Mutations in a minibinder against a DinB superfamily protein

The binder covered a largely helical surface of the DinB superfamily protein, where aromatic and aliphatic side chains lay beside a cluster of histidines and a partly polar loop.

Target sequence: MITPVLITLFERDLNKLTEEISQYPDDSSLWVVKDGIKNSGGNLCLHLTGNLQHFIGAVLGESGYIRNREAEFNLKNIGKHKLLNEIENTKVAVKDALEQTSKKELEKNYPLPINGETVTTEFYLLSLLAHLSYHTGQINYHRRLLGFPQEQEQEQAKAK

Starting binder, 69 residues: MAHRLAGIEFEDSLEFLDFMEYAAERGGPAMEGLEVYVTNPDATPEEVEQAKRDMQEEFAEFQEWKRSR

Predicted structure:
Amino acid sequence: MITPVLITLFERDLNKLTEEISQYPDDSSLWVVKDGIKNSGGNLCLHLTGNLQHFIGAVLGESGYIRNREAEFNLKNIGKHKLLNEIENTKVAVKDALEQTSKKELEKNYPLPINGETVTTEFYLLSLLAHLSYHTGQINYHRRLLGFPQEQEQEQAKAK
Amino acid sequence: MAHRLAGIEFEDSLEFLDFMEYAAERGGPAMEGLEVYVTNPDATPEEVEQAKRDMQEEFAEFQEWKRSR
Repeated sequence: MITPVLITLFERDLNKLTEEISQYPDDSSLWVVKDGIKNSGGNLCLHLTGNLQHFIGAVLGESGYIRNREAEFNLKNIGKHKLLNEIENTKVAVKDALEQTSKKELEKNYPLPINGETVTTEFYLLSLLAHLSYHTGQINYHRRLLGFPQEQEQEQAKAK
Repeated sequence: MAHRLAGIEFEDSLEFLDFMEYAAERGGPAMEGLEVYVTNPDATPEEVEQAKRDMQEEFAEFQEWKRSR
């Protein structure tokens, strides 16, 4: 039953990514880069969605998605709603690809060599899941760090 | 079923996931090494070799940590 478990885990973790992106206070905060961090939350989100749409959606699911890895790290100032939509596109692409992937196919080698190595499809999917979870954790920390500089007016919200 | 990445032969998928959790909790170099393997098709041979070394070194630390628990 590994394929249904993988679908569930990717959906869970992509839903977490949606939650993290949704909680940024504004569009501009998604793109802040400060000393000591390499990537903004917005760029990490673009990276994760491009990564999964390519390696799962295109390679396993034949979705036709064309990745632009450079743009994942170079685009700036994309609206939050557009990132949320990209996460939804990623959820669909991952689910569609994995629903078409049998247990037997998971045990075979992934269709592409990965930096000169062959890996099973199942093992590569676990690597992608670990990667998604890792960067989602980095996005959480990026958001929380930025959310603490603001002096939010909690009394203004209650005064209504 | 082969559980191999970066020249590391994992006992099973659970060992791989435990290793990834170990590295992520410590902010260790193996997570940067994983990035090379899961996302960077344009990595240079030097970057790939550095990723292998970093992951193999941290995996050895992970196995020692696991043994000492």

All structures and outcomes were computed, and none was checked by experiment. Each mutant was made from the best design so far and compared with it. Mutations always refer to the binder, and the partners of mutated residues belong to the target.

1. L34Q/Y37N altered the binder's second helix, where Leu34 had rested on the target's His131 and Tyr37 on Ile114, Asn115 and Glu117. Computed binding fell sharply. No reliable pose emerged, perhaps because two sizeable packing groups had given way to polar amides.

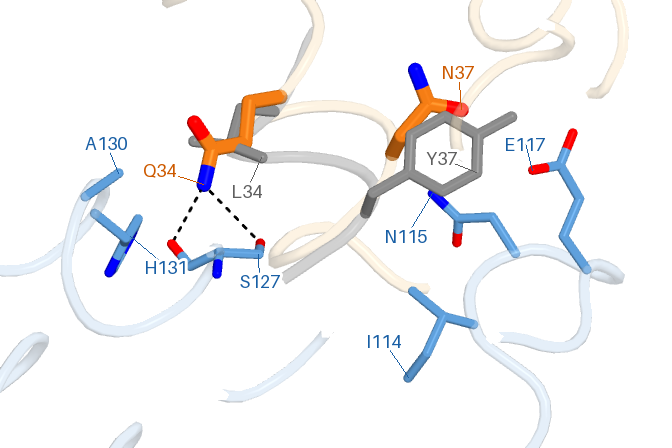
L34Q/Y37N near target Ile114, Asn115, Glu117 and His131, with old side chains gray, new ones orange and target residues blue. Each close-up shows one of several predicted models, with close polar atoms joined by dashes; the description keeps to bonds found in a majority of the models.

2. In M1L/R4V/L5Y/L17M, Met1 had no lasting partner, Arg4 grazed Val119 and Phe123, Leu5 lay against Phe123, and Leu17 touched Leu126. Predicted affinity was essentially unchanged, and the starting design was retained. Tyr5 added Val119 and a hydrogen bond to Ser127, while Met17 kept Leu126. Two backbone hydrogen bonds vanished elsewhere, possibly offsetting the gains.

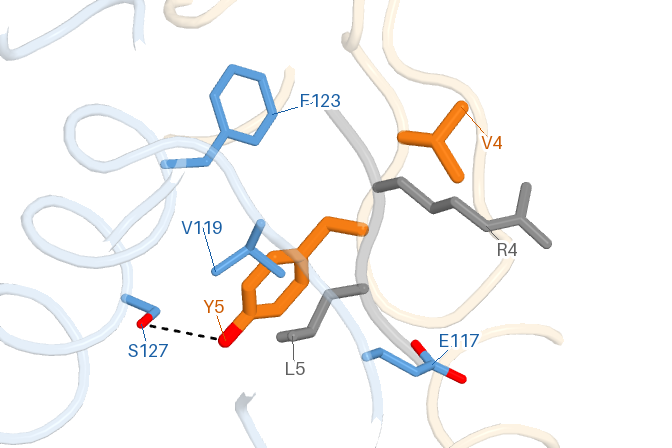
L5Y and R4V beside target Val119, Phe123 and Ser127.

3. L5Q/F10V/E35K/P41I replaced two residues that met Phe123, a glutamate hydrogen-bonded to His47, His131 and His135, and a proline that brushed Arg69. This mutant was less likely to bind, by the model. Its placement was uncertain. Thinner cover over Phe123 and a reversed charge at the histidines were both plausible causes.

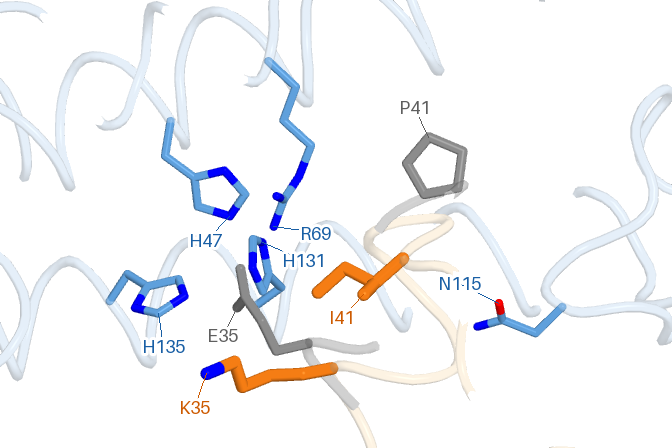
E35K and P41I with target His47, Arg69, His131 and His135.

4. A2H/V38Y changed Ala2, which scarcely reached Thr120, and Val38, which nestled among Tyr124, Ser127, Leu128 and His131. The modelled interaction got weaker. His2 added nothing, while Tyr38 reached Ile114 but lost Leu128, His131 and a backbone hydrogen bond to Asn51. The ring was probably too bulky to sit as valine had.

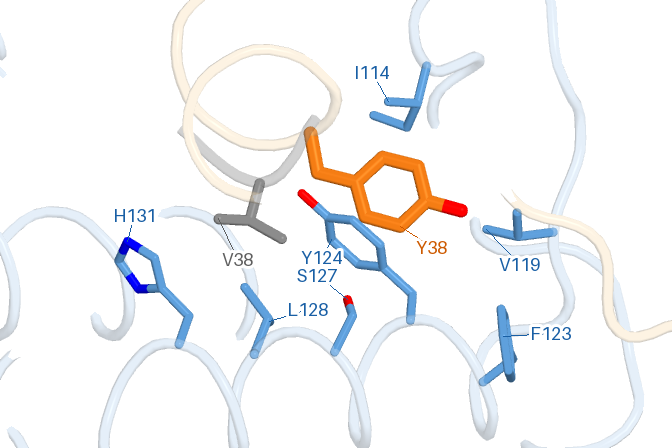
V38Y among target Ile114, Tyr124, Ser127, Leu128 and His131.

5. Before H3Q/S13N/M31P/N40D, His3 contacted Phe123, Ser13 skimmed Glu122 and Leu126, Met31 lay on Tyr134, and Asn40 met Arg69. Predicted affinity increased, and all four mutations were carried forward. Gln3 and Pro31 kept the old partners, Asn13 hydrogen-bonded to Glu122 and leaned on Leu126, and Asp40 formed a salt bridge with Arg69. These polar pairings may have helped, although no mutation was tested alone.

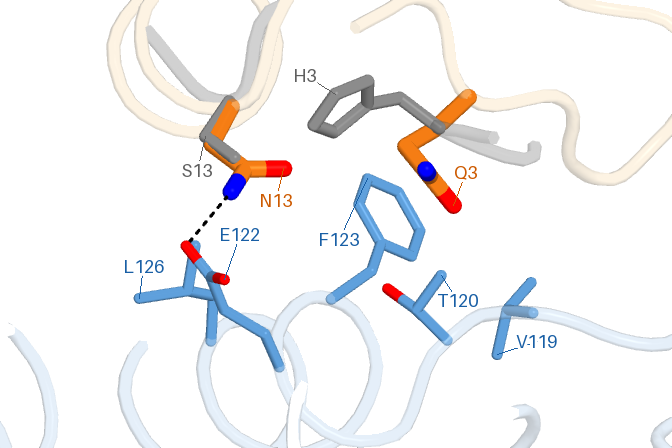
S13N and H3Q near target Glu122, Phe123 and Leu126.

6. L5A/E32L/T39A/D42F affected Leu5 on Phe123, Glu32 with its hydrogen bond to Tyr134, Thr39 on Phe55, and Asp42 at the fringe of Arg69. The mutant was far less likely to bind, by the model. It had no dependable pose. Shortening two packing side chains while removing a hydrogen-bond acceptor may have cost too much.

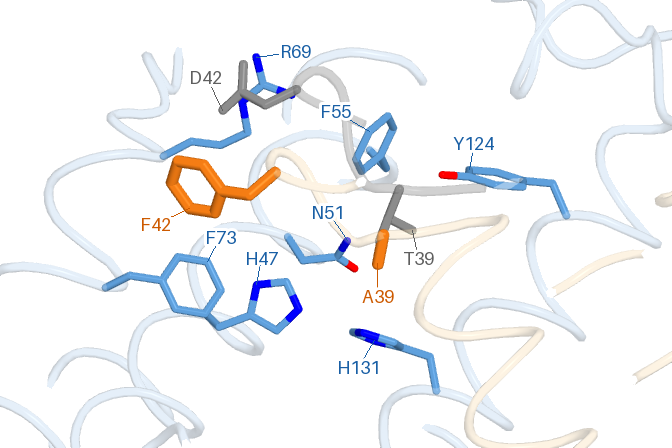
T39A and D42F near target Phe55 and Arg69.

7. F10Y/A24M added a hydroxyl to a ring lying against Phe123 and lengthened a first-helix residue that had no regular partner in the best design so far. Computed binding went up, and both mutations were kept. Tyr10 preserved its contact, Met24 reached Tyr134, and the binder's Leu5 gained the target's Glu117 and Val119. The flexible methionine plausibly filled space that alanine had left empty.

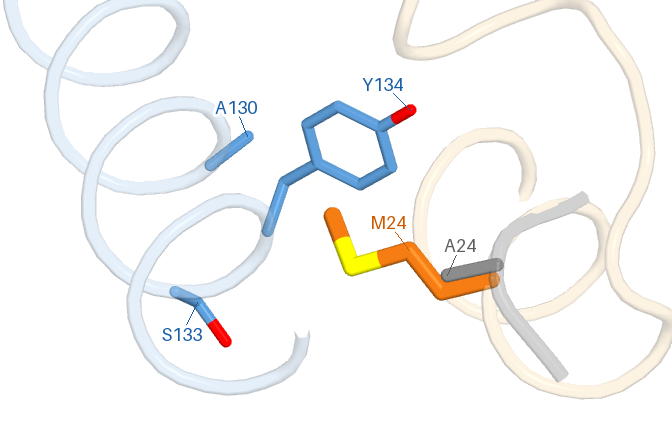
A24M beside target Ala130, Ser133 and Tyr134.

8. G33A/K52M involved positions in the second and third helices, neither in sustained contact with the target. The modelled interaction got stronger, making this mutant the best design so far. The new residues also stayed clear of the target, so contacts did not explain the gain. Alanine favors helices more than glycine does and may have steadied the binder.

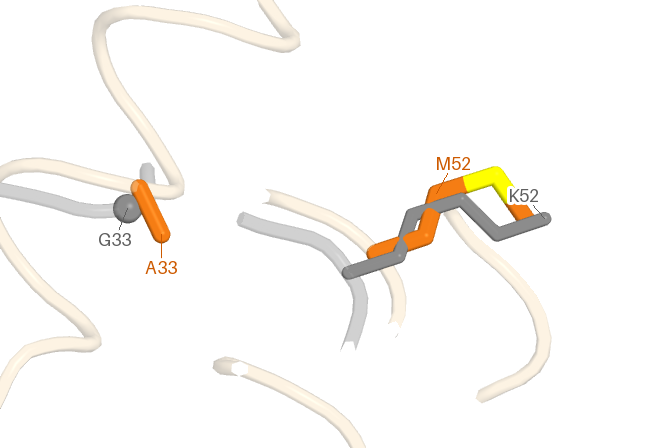
G33A and K52M, with no target residue near enough to be drawn.

9. With F16Y/Y37I, the residues replaced were Phe16, which spanned Phe123, Leu126 and Ser127, and Tyr37, which covered Ile114 and Asn115 and hydrogen-bonded to Glu117. Predicted affinity decreased greatly. The binder could not be placed with confidence. Burying a hydroxyl at position 16 could have been costly, as could losing the phenol at 37.

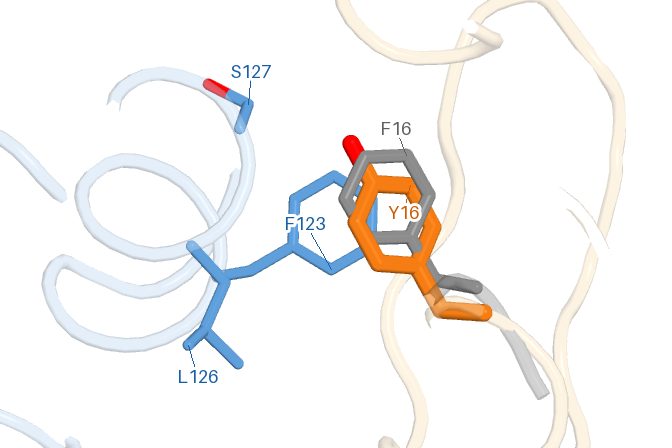
F16Y laid onto the earlier design's pose, beside target Phe123, Leu126 and Ser127.

10. L5A/L17N/M24F/E35D touched much of the interface: Leu5 had met Ile114, Glu117, Val119 and Phe123, Leu17 had met Leu126, Met24 had covered Ala130 and Tyr134, and Glu35 had bonded to the three histidines. A steep drop in computed binding followed. No credible pose was found. Both leucine substitutions removed nonpolar surface, and aspartate, despite keeping the charge, may have been too short.

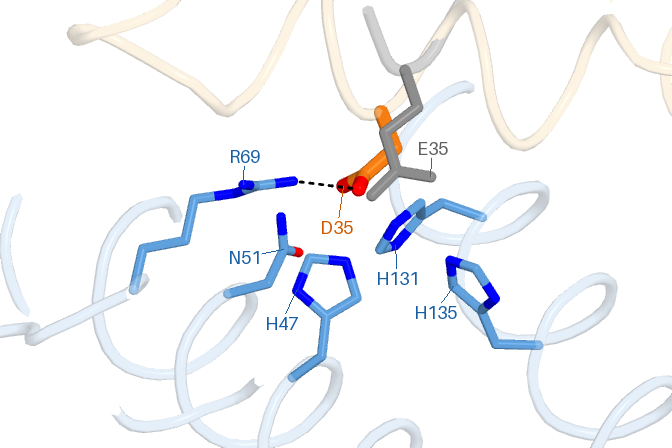
E35D facing target His47, His131 and His135.

11. In N13W/M24Y/Y37F/V38M, the old partners were Glu122 and Leu126 for Asn13, Ala130 and Tyr134 for Met24, Ile114, Asn115 and Glu117 for Tyr37, and Ile114 and Tyr124 for Val38. The modelled interaction became much weaker. All four replacements touched the target, but Trp13 lacked the hydrogen bond to Glu122 and Phe37 the one to Glu117. Tyr24 left Ala130, and Met38 left Ile114. Added bulk apparently did not make up for these losses.

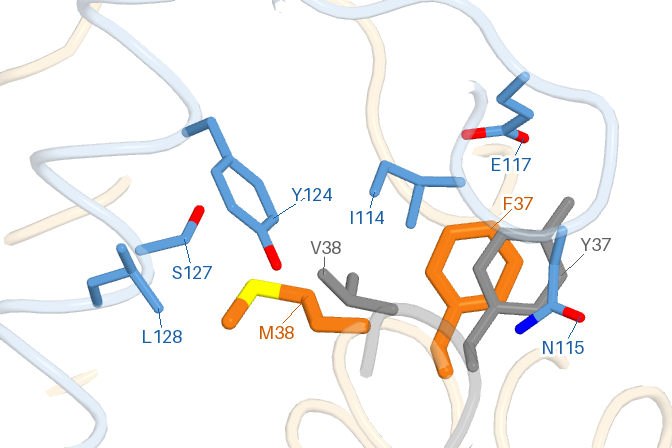
Y37F and V38M near target Ile114, Asn115, Glu117 and Tyr124.

12. Y10F/F16I/L34F/E35S changed Tyr10 on Phe123, Phe16 across Phe123, Leu126 and Ser127, Leu34 at the edge of Ser127, and Glu35 at the histidines. By the model, binding became less likely. Phe10 kept its partner and Phe34 settled against Ser127, which Ile16 no longer reached. Ser35 bonded to His131 and His135 but missed His47, suggesting that a small hydroxyl was only a partial substitute for the carboxylate.

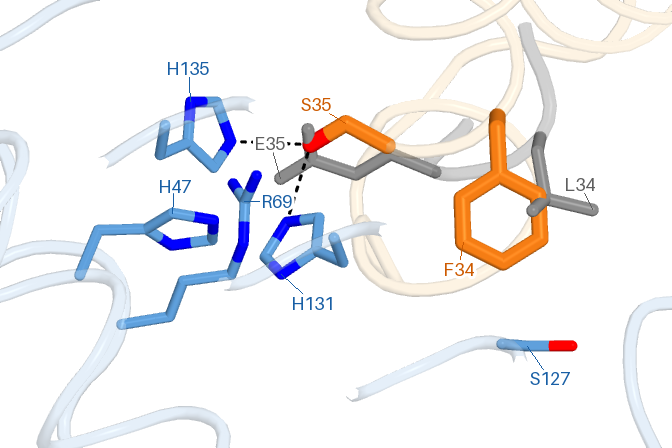
E35S and L34F with target His47, Ser127, His131 and His135.

13. R4F/E35A paired a change at Arg4, only loosely adjacent to Glu117, Thr118 and Val119, with truncation of the histidine-bonded Glu35. Computed binding went down substantially. Phe4 remained peripheral, and Ala35 merely grazed His131, leaving none of the three hydrogen bonds. That loss was the likeliest cause, although the binder's Gln3 and Leu5 also shed contacts.

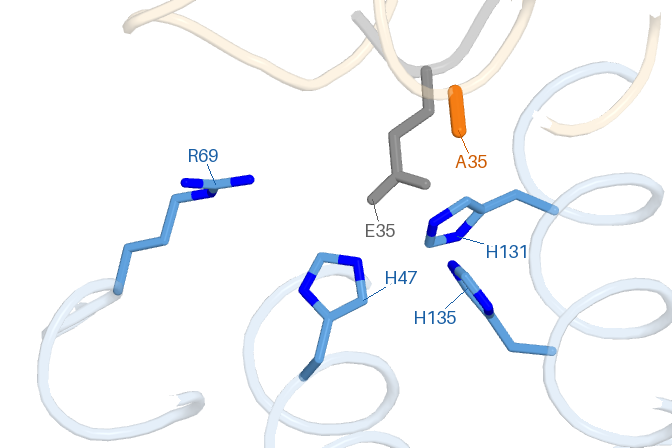
E35A opposite target His47, His131 and His135.

14. E35L/D40E exchanged the glutamate at the histidines for leucine and lengthened the aspartate that formed a salt bridge with Arg69. There was a large decrease in predicted affinity. The pose was unresolved. Because position 40 kept its charge, suspicion fell mainly on leucine, whose side chain cannot hydrogen-bond.

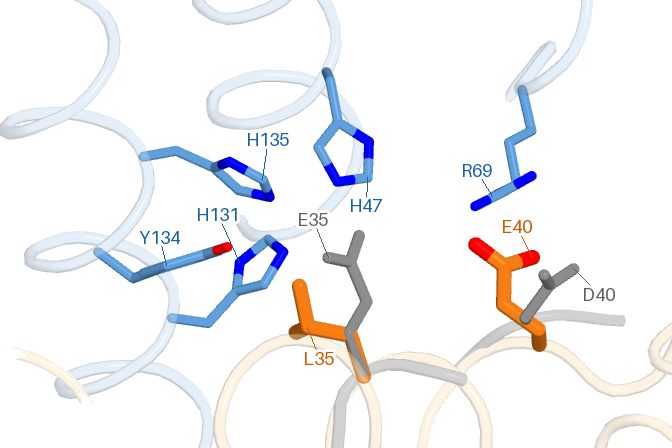
E35L and D40E laid onto the earlier design's pose, near target His47, Arg69, His131 and His135.

15. Q3S/N13K replaced two amides. Gln3 had lain against Val119 and Phe123 and bonded to the Thr120 backbone, while Asn13 had bonded to Glu122 and touched Leu126. The modelled interaction weakened markedly. Lys13 formed a salt bridge with Glu122, but Ser3 hardly reached Phe123, and the binder's Leu5 lost the target's Ile114, Glu117 and Val119. Loosening of the first strand seemed to outweigh the new charge pair.

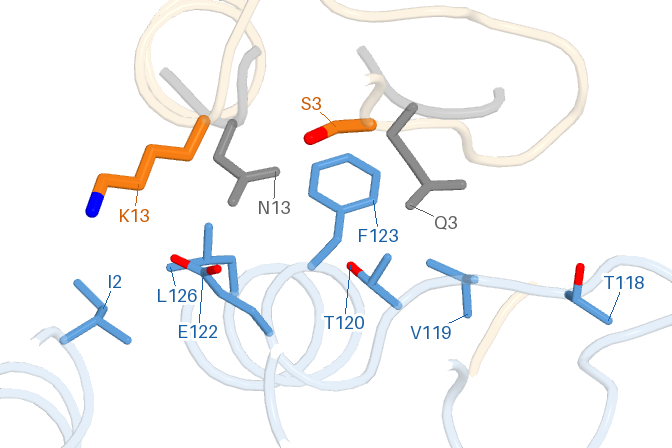
N13K and Q3S beside target Val119, Thr120, Glu122 and Phe123.

16. Q3R/L5F/N13D/V38L revisited those amides, along with Leu5, which bridged Phe123 and the loop around Glu117, and Val38, which rested on Ile114 and Tyr124. The model made binding much less likely. Arg3 paired with Glu122 but gave up Val119 and Thr120, and neither Phe5 nor Leu38 reached Ile114. Asp13 put a negative charge close to Glu122, probably adding repulsion to the poorer packing.

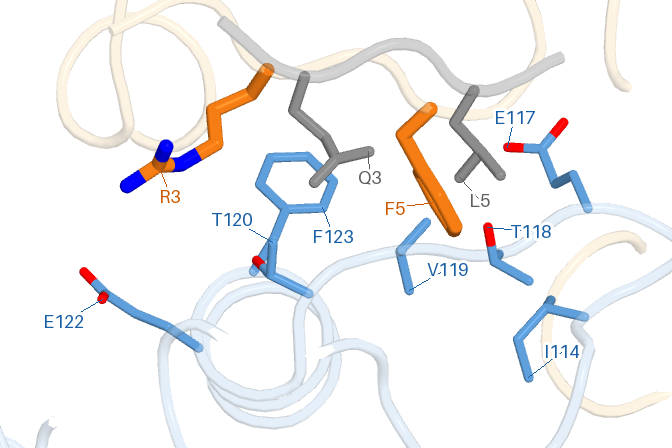
L5F and Q3R near target Ile114, Val119, Glu122 and Phe123.

17. L5R/A6N/P31E/Y37F altered Pro31, which sat on Tyr134, and three residues that met Glu117: Leu5 by packing, Ala6 through its backbone and Tyr37 by a hydrogen bond. Predicted affinity decreased sharply. No trustworthy pose was obtained. Arginine may have suited the nonpolar Val119 and Phe123 poorly, and phenylalanine again lacked the hydroxyl for Glu117.

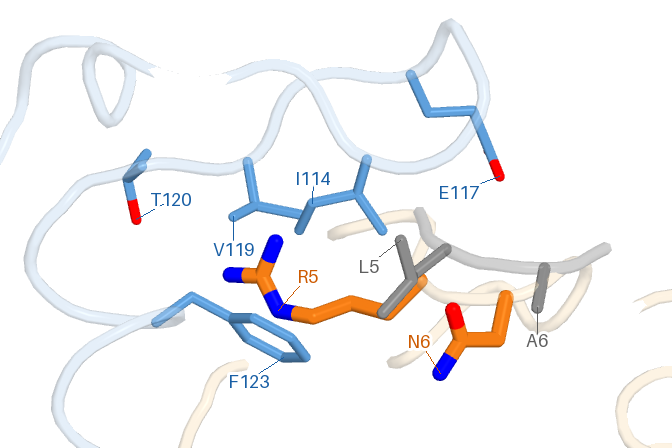
L5R and A6N laid onto the earlier design's pose, near target Ile114, Glu117, Val119 and Phe123.

The best design overall was mutant 8, carrying H3Q/F10Y/S13N/A24M/M31P/G33A/N40D/K52M. Its computed binding was far above that of the starting design, and its interface was predicted with confidence.

Final binder: MAQRLAGIEYEDNLEFLDFMEYAMERGGPAPEALEVYVTDPDATPEEVEQAMRDMQEEFAEFQEWKRSR

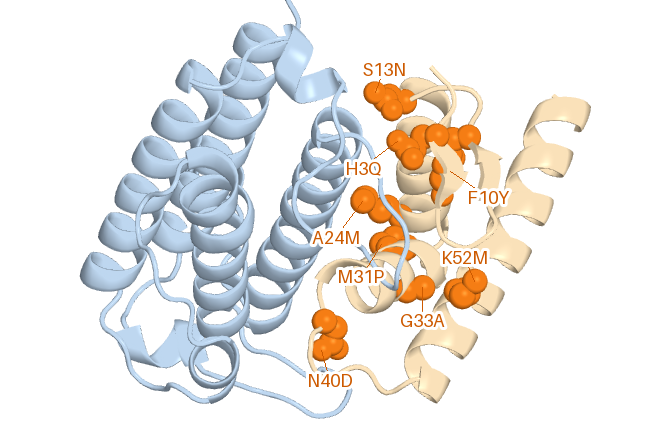
The final complex, with the target pale blue, the binder pale orange and side chains that differ from the start as orange spheres.

The predictions favored a binder that combined close nonpolar packing with well-placed polar groups, although the role of each position was inferred from combined mutations. Glu35 was the clearest preference, its long carboxylate side chain reaching the target's His47, His131 and His135. Every mutant with lysine, aspartate, serine, alanine or leucine there fared worse. The binder's Tyr37 likewise offered both a ring for the target's Ile114 and Asn115 and a hydroxyl for Glu117.

The target's Phe123 and Leu126 were best covered by the binder's Leu5, Phe16 and Leu17 and an aromatic residue at 10, with Tyr5 and Met17 tolerated in one mutant. The target's Tyr134 suited the binder's Met24 and Pro31, and its Tyr124 the compact Val38. At the edges, the model favored the binder's Gln3, Asn13 and Asp40 opposite the target's Thr120 backbone, Glu122 and Arg69, respectively. Away from the interface, it preferred Ala33 and Met52 together in the binder.

The predictions argued against small or strongly polar residues at binder position 5, aromatic rings at 24, anything larger than valine at 38, loss of the phenol at 37, and a negative charge facing the target's Glu122. New salt bridges to that glutamate did not rescue mutants that had lost packing nearby.